Shaping a minibinder against a VOC domain-containing protein

The target was a VOC domain-containing protein from Sphingomonadaceae. Its site consisted mainly of a helix near the end of the chain and the loops and short strand that followed it.

Target sequence: MEPLGPIRQLGFVVRDLNQAIRAWTDIGVGPFYVAESPEISDQLYFGKPTASRVRGAWSYAGKMQIELLELMNDGPSLLRDFALKQGQGLQHMAYWVETFDDVLAQLQKQGYVVGQTGSPLGEHSRFAYVFQPSRPDSIVEISEYLGTKRALYEAIEMHSQNWDGRDPIRTWSPLS

Starting minibinder, 64 residues: MPKKITLKEVVEEAKKYGLSAEALKAHLMLLGFSVTNDPDKTYDAEAMKKFFKIIEKLLKRRKR

Computed backbone of the complex, before any changes:
Amino acid sequence: MEPLGPIRQLGFVVRDLNQAIRAWTDIGVGPFYVAESPEISDQLYFGKPTASRVRGAWSYAGKMQIELLELMNDGPSLLRDFALKQGQGLQHMAYWVETFDDVLAQLQKQGYVVGQTGSPLGEHSRFAYVFQPSRPDSIVEISEYLGTKRALYEAIEMHSQNWDGRDPIRTWSPLS
Amino acid sequence: MPKKITLKEVVEEAKKYGLSAEALKAHLMLLGFSVTNDPDKTYDAEAMKKFFKIIEKLLKRRKR
């Protein structure tokens, strides 16, 4: 199996998105771009459809993306499982990959279980939360890093570099 | 009547800042603009001037 490259994202489950954003902006990480609860296409929880919805906020601490996720309903998800057990905190670490199907297939050959998948930004934006059965609380995300998702993540990073502290919470709209 | 500028013209202007069309559209979305694939979609020209001033400021913040 070829190396996956660097971990590019720390994903957090939080109880209050604005409060979590303020905690990060207080130590100089920002601005955060907030996306309201869009439906995620083809979202599966252990192979079964789920209507799980989240609010999300993204920024960067250097090259590491900070992803903050607040649950907006009771739909089954690994995020909900984490919240029920831990409340809030670091839920996953993500690798960004261009060869999503190949990477996912190789991880499954290594015994990783696929707990959740979805396509939040349409084409070439798939994600998968995976874990080894012996370490079910150590969640790895494989994130397809192409097209519109890649351009958005790069733009958010650009806005985060040498941020001047102004306008810490910003709302954005997906491509219509 | 405010002057209008097309997406095609905005994409052309973005090249002066080193932005691909895809990167431009990402920044437009982040700054709250509606984005399509129609090159004849129009934007308020004054709003686009403010947009590119923001882009210019970001590029200066990343200068070596």

Every structure and every effect on binding described here came from computation, not from experiment.

Along the binder's second helix, Glu22, Ala26, His27, Met29 and Leu30 faced the target's stretch from Gly147 to His159. From its third helix, Leu58, Leu59, Arg61 and Arg62 met the region from Met158 to Asn162, while Val35, in a loop, reached Leu175 and Ser176 at the target's tail. Throughout, residues numbered above 64 belong to the target, and the rest belong to the binder unless stated otherwise.

With I5V/K25L/R62Y, the binder's affinity was predicted to fall. Positions 5 and 25 made no lasting contact with the target before or after. Tyr62 lay against Met158, as the arginine had, and also reached Gln161. These contacts did not explain the loss, and the starting design was kept.

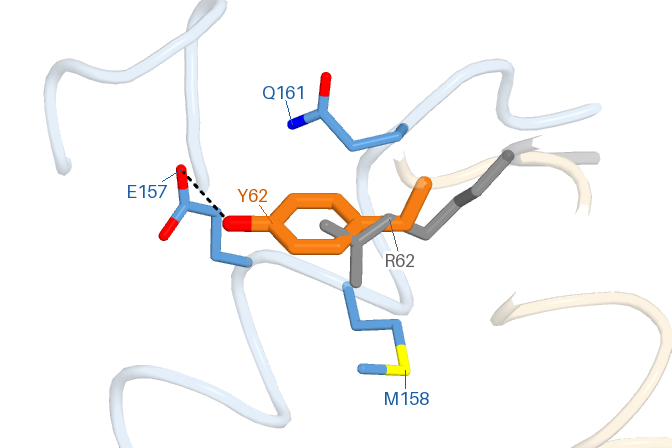
R62Y beside target Glu157, Met158 and Gln161, with the old side chain in gray, the new one in orange and target residues in blue. Each close-up shows one of several predicted models, with close polar atoms joined by dashes; the discussion ignores those that don't recur across predictions.

The E22D/R61K/R62Y mutant was expected to bind on par with the starting design, and was not carried forward. Asp22 lost the glutamate's hydrogen bond to the Thr148 backbone. Lys61 gave up the arginine's bonds to the backbone of His159 and Gln161 but kept a backbone bond to Asn162. Tyr62 again added Gln161, and Leu30 left Leu152. Either these differences mattered little or they offset one another.

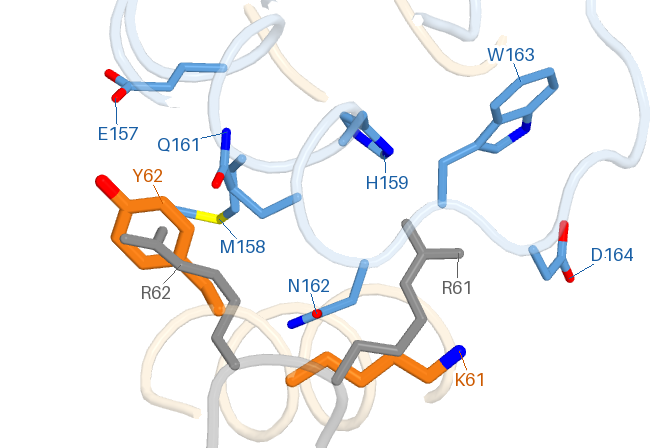
R61K and R62Y beside the target stretch from Glu157 to Asp164.

When L31Y was assessed, the modelled binder underperformed the starting design. Leu31, at the end of the second helix, had only grazed His159, whereas the tyrosine rested against it. Elsewhere, Val35 lost its backbone hydrogen bond to Ser176. The larger ring may have bought a local contact at the expense of the fit along the target's tail.

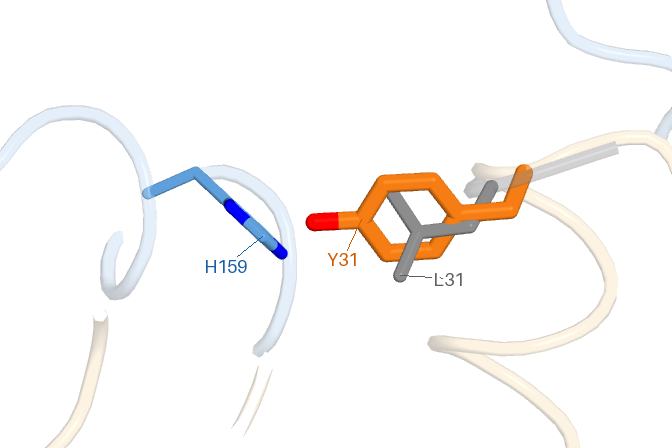
L31Y beside target His159.

Once E22D was introduced alone, the computed interaction stayed about the same, and the glutamate was retained. Glu22 had touched Gly147 and Ala151 and hydrogen-bonded to Thr148. Aspartate, one methylene shorter, merely brushed Ala151. This end of the interface apparently contributed little, perhaps because water can readily replace a hydrogen bond at the edge of a site.

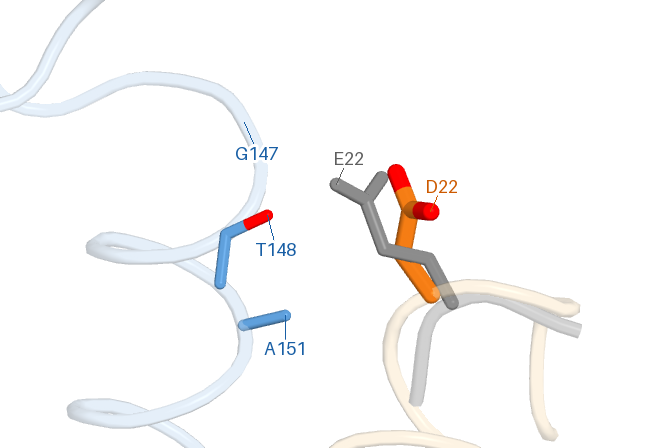
E22D beside target Gly147, Thr148 and Ala151.

In its L58A/L59N/R61L form, the binder was predicted to hold the target more loosely. Ala58 and Asn59 kept the partners of the leucines they replaced, but offered less nonpolar surface to Met158. Leu61 touched Asp164 and kept the backbone bond to Asn162, yet could not reproduce the arginine's hydrogen bonds to His159 and Gln161. Val35 also let go of the tail. Any of the three changes could have contributed.

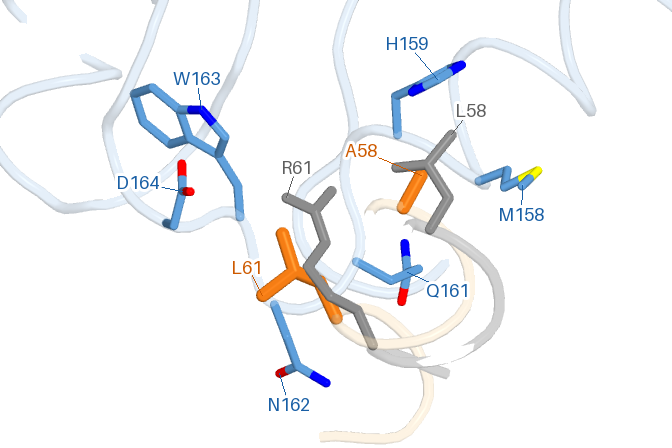
R61L and L58A beside target Met158, His159, Gln161, Asn162 and Asp164.

For a binder carrying V35I/K57G/L58M, predicted affinity fell sharply. Val35 had leaned on Leu175 and bonded to Ser176, while Ile35 kept only a faint touch on Ser176. Met58 still met Met158 and His159. Position 57 had no steady partner in either form, but glycine tends to destabilize helices, so both a loosened loop and a less stable third helix were plausible causes.

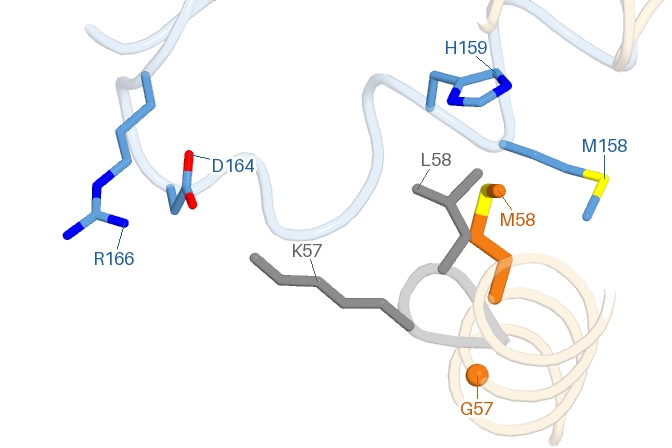
L58M and K57G beside target Met158, His159, Asp164 and Arg166.

The A26M/H27Y/L58Y mutant was expected to bind far more weakly than the starting design. It could not be placed reliably on the target, so its contacts were unknown. Previously, Ala26 had sat against Ala151 and Leu152, His27 had hydrogen-bonded to His159, and Leu58 had covered Met158 and His159. Enlarging all three probably crowded the face that met the target helix.

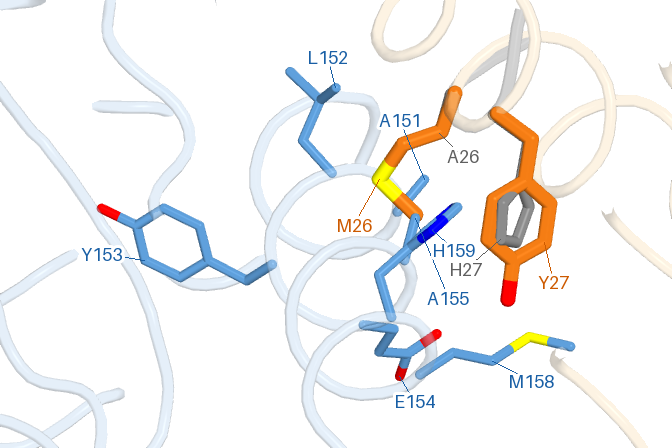
A26M and H27Y, with the mutant laid onto the earlier design's pose, beside target Ala151, Leu152, Ala155, Met158 and His159.

Assessment of L30M gave a binder predicted to fall short of the starting design. Leu30 had occupied a hydrophobic pocket formed by the target's Tyr33, Leu152, Ala155, Ile156 and Trp172. Methionine kept most of these partners but traded Leu152 for His159, and Val35 lost its bond to Ser176. Branched leucine seemed to fit the pocket better than a longer, more flexible chain.

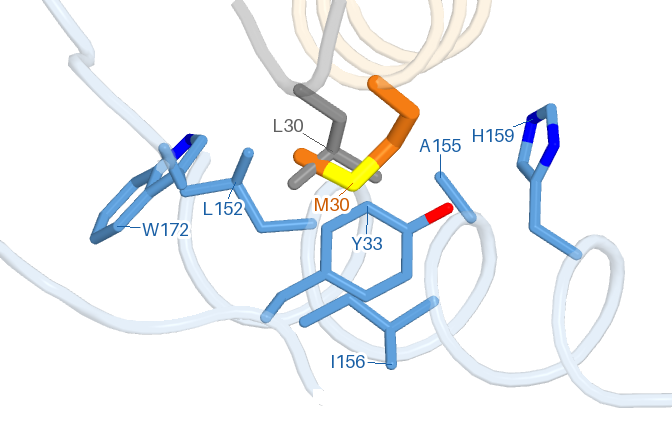
L30M among target Tyr33, Leu152, Ala155, Ile156, His159 and Trp172.

Once L24T/L58V/R62Y was introduced, the modelled interaction strengthened, and this mutant became the best design so far. Position 24 made no stable contact as either leucine or threonine. Val58 kept Met158 and His159 with a smaller side chain, and Tyr62 spanned Met158 and Gln161. Since Tyr62 had also appeared in mutants that did not improve, a closer fit at position 58 was a reasonable guess, but no change was isolated. All three were carried forward.

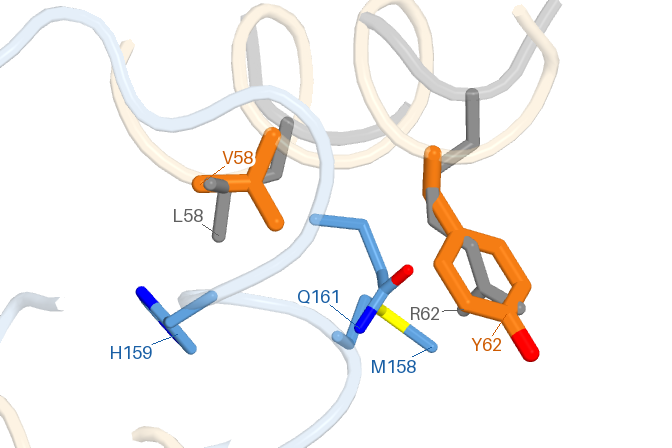
L58V and R62Y beside target Met158, His159 and Gln161.

With E22M/L30Q/Y62N added to this new design, affinity was predicted to drop steeply, and no trustworthy arrangement of the complex emerged. Glu22 had been touching Gly147, Leu30 had filled its pocket, and Tyr62 had lain across Met158 and Gln161. Glutamine at position 30 was a natural suspect, because burying an amide among nonpolar groups is costly, although the other changes could not be excluded.

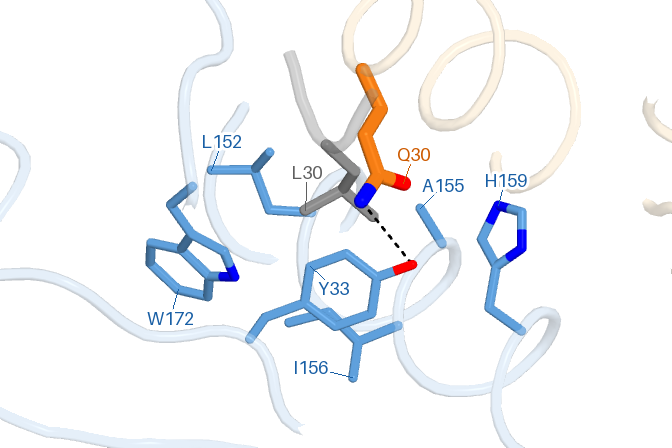
L30Q with target Tyr33, Leu152, Ala155, Ile156, His159 and Trp172.

The V58F mutant was expected to bind much more weakly than the best design so far. Phenylalanine met the same Met158 and His159 as valine, and His27 and Leu30 even gained packing against His159. The contacts alone did not account for the loss. One possibility was that the ring was too bulky to sit comfortably between the third helix and the target.

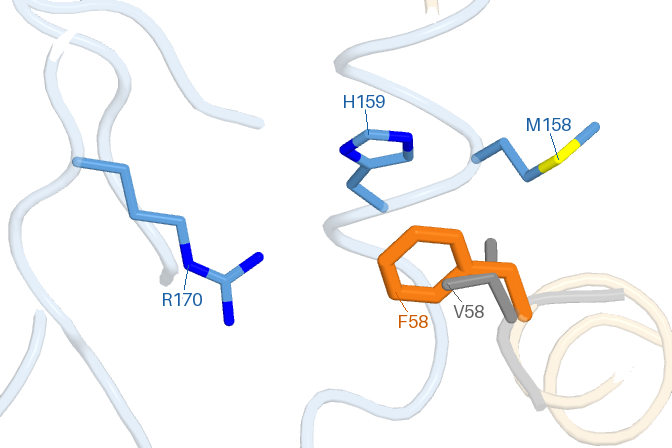
V58F beside target Met158, His159 and Arg170.

When R61Y was assessed, computed binding fell far below that of the best design so far. In that design, Arg61 lay against Asn162 and Asp164, with a backbone hydrogen bond to the former and a salt bridge to the latter. Tyrosine kept only the packing on Asn162, and Leu30 lost Leu152. Together with the earlier tolerance of lysine, this suggested that the target loop preferred a flexible, positively charged partner.

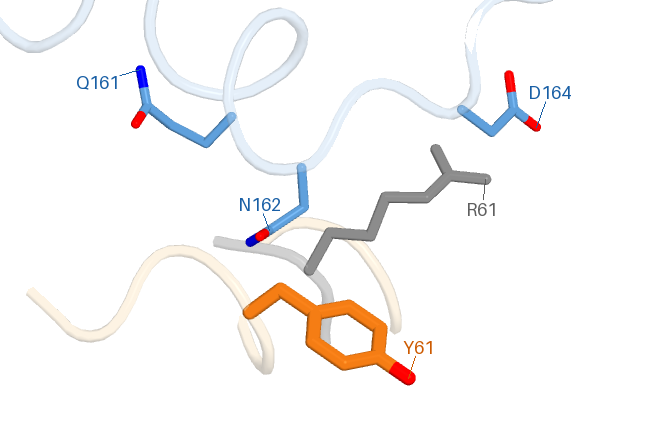
R61Y beside target Gln161, Asn162 and Asp164.

Once L59P was introduced, the predicted interaction weakened greatly. Proline still touched Met158, as leucine had, but Arg61 lost its hold on Asn162 and Leu31 parted from His159. Proline lacks the amide hydrogen needed for helical hydrogen bonding, so it probably distorted the third helix and displaced its neighbours.

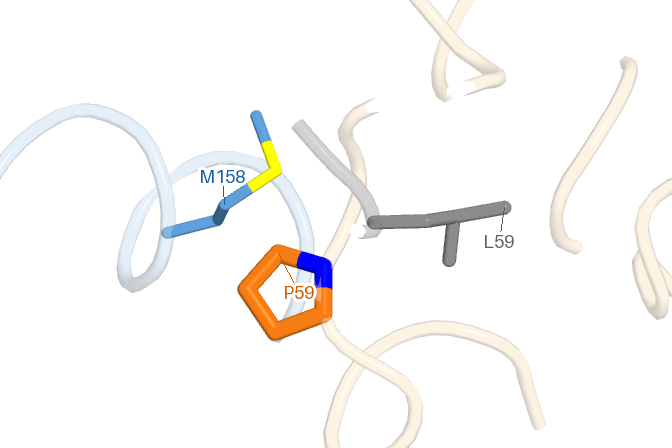
L59P beside target Met158, with the old binder laid onto the new pose.

In its S34M/L59W/R64T form, the binder was modelled as binding more loosely. Loop residue 34 only skimmed Ser176 before and after, Trp59 stayed on Met158, and the terminal Thr64 brushed Asn162 where arginine had made no steady contact. The larger side chains found no new partners, but nothing in the contacts clearly explained the decline.

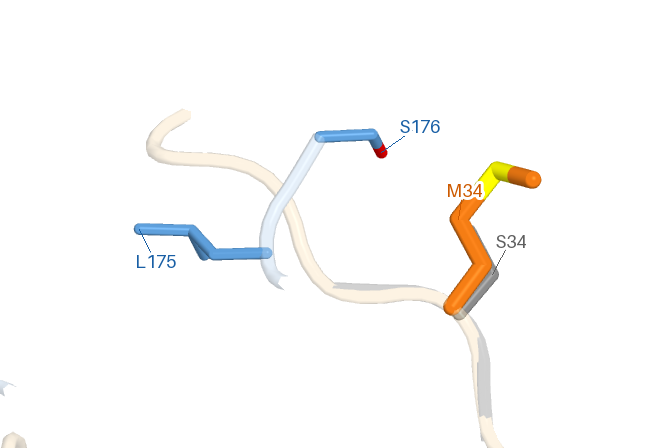
S34M beside target Leu175 and Ser176.

For a binder carrying E22F/S34W/T36G, expected affinity fell a long way, and its position on the target became uncertain. Beforehand, Glu22 had met Gly147, Ser34 had grazed Ser176, and Thr36 had rested against that same serine. Two large rings at the margins, or a loop made more flexible by glycine, might have upset the fit.

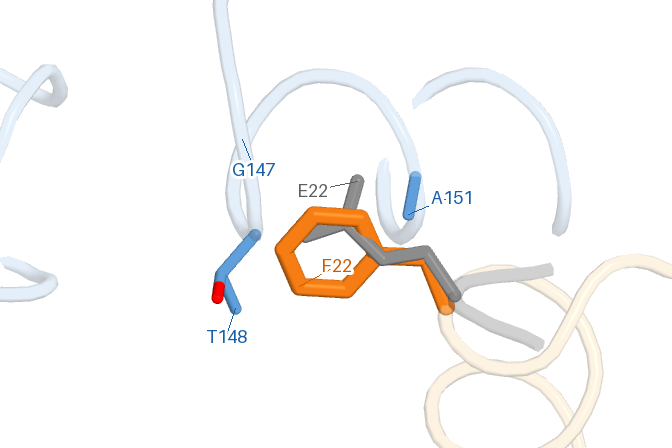
E22F beside target Gly147, Thr148 and Ala151.

The A26I mutant was predicted to bind far more weakly than the best design so far. Isoleucine kept alanine's partners, Ala151 and Leu152, and Glu22 gained a hydrogen bond to Thr148. However, His27 lost Met158, and Met29 lost Leu152 and Pro174. The branched side chain seemed to act as a wedge where a methyl group had let the helices lie close.

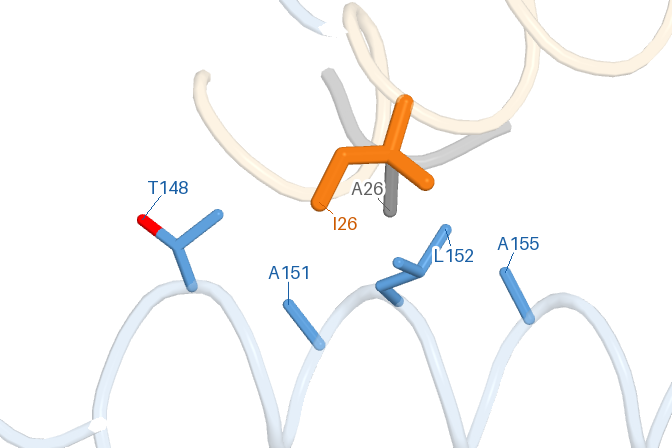
A26I beside target Thr148, Ala151, Leu152 and Ala155.

When L31A was assessed, the modelled binder outperformed the best design so far, and the change was carried forward. Leu31 had been pressing on His159 in that design, whereas alanine made no lasting target contact. Meanwhile Arg64 settled against Asn162. Given the earlier result with tyrosine, less bulk here probably allowed the rest of the interface to seat better.

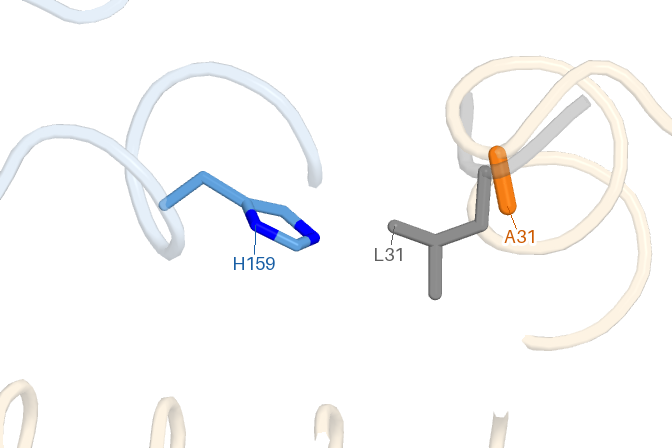
L31A beside target His159.

Once K25L/A31Y/N37K was introduced, the computed interaction weakened greatly. Position 25 still had no steady partner, and position 37 only grazed Leu175 in either form. Tyr31 restored contact with His159, while Arg61 lost its packing on Asp164 and Arg64 left Asn162. This agreed with a penalty for bulk at position 31, though the other changes may have shared the blame.

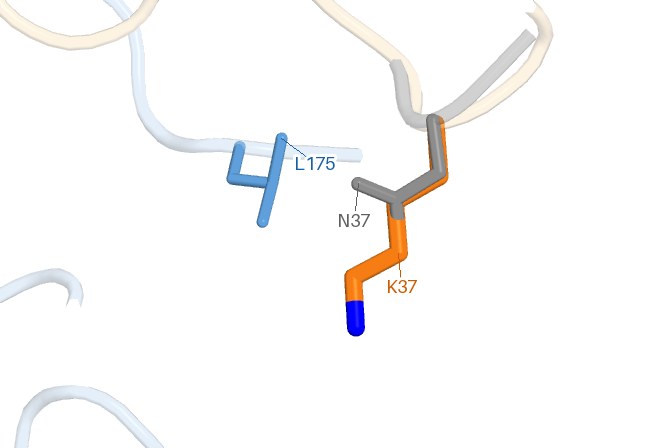
N37K beside target Leu175.

In its A26V/M29I/R61Y form, the binder was predicted to hold the target far more loosely. Val26 kept Ala151 and Leu152. Met29 had stretched across Leu152, Ser173, Pro174 and Leu175, with a backbone bond to Ser173, but Ile29 met only Trp172 and Leu175. Tyr61 lost the salt bridge to Asp164, although Lys57 formed one instead, and Leu30 lost Ile156. Changes at 26 and 61 had each been costly alone, so the share due to Ile29 remained unknown.

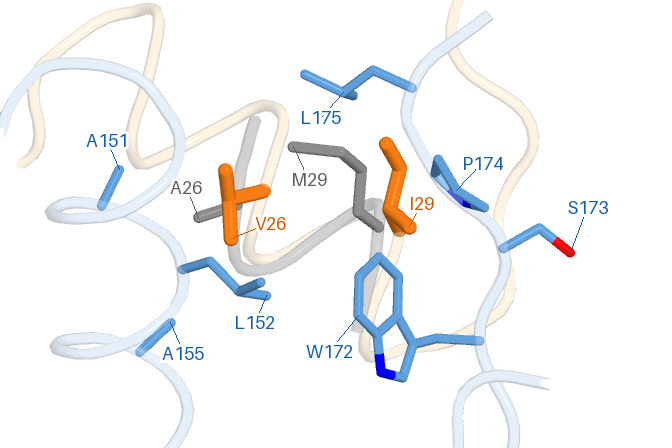
M29I and A26V beside target Ala151, Leu152 and the stretch from Trp172 to Leu175.

The best design overall therefore carried L24T/L31A/L58V/R62Y, and its predicted binding was far better than that of the starting design.

Final sequence: MPKKITLKEVVEEAKKYGLSAEATKAHLMLAGFSVTNDPDKTYDAEAMKKFFKIIEKVLKRYKR

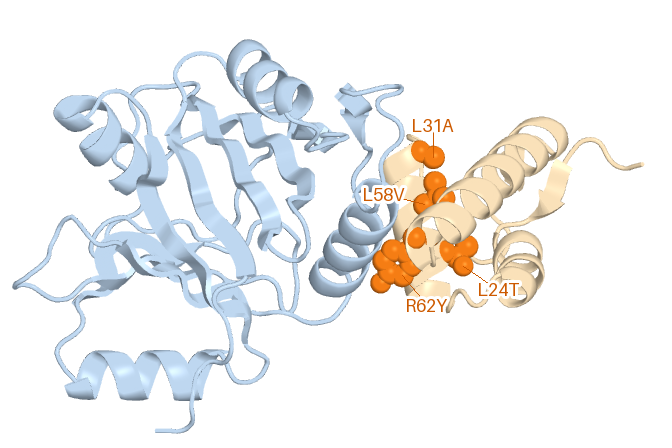
The whole final complex, with the target in pale blue, the binder in pale orange and the side chains changed by L24T/L31A/L58V/R62Y as orange spheres.

For this target, the predictions favored a close-fitting hydrophobic centre on the binder's second helix. Leucine at 30 suited the pocket between the target's Tyr33, its helix and Trp172, with alanine at 26 against Ala151 and Leu152, and alanine at 31 leaving room near His159. His27 bonded to His159, while Met29 and the loop around Val35 held the target's tail through packing and backbone hydrogen bonds, though none of these was changed alone.

On the third helix, they favored compact valine at 58 and leucine at 59 against Met158, and a positive side chain at 61, where arginine reached Asp164. Tyrosine at 62 fitted over Met158 and Gln161 without a separately demonstrated benefit, and back on the second helix position 22 accepted either acidic residue. The things to avoid were bulk at 26, 31 and 58, methionine and probably polar residues at 30, loss of the charge at 61, and proline within the third helix.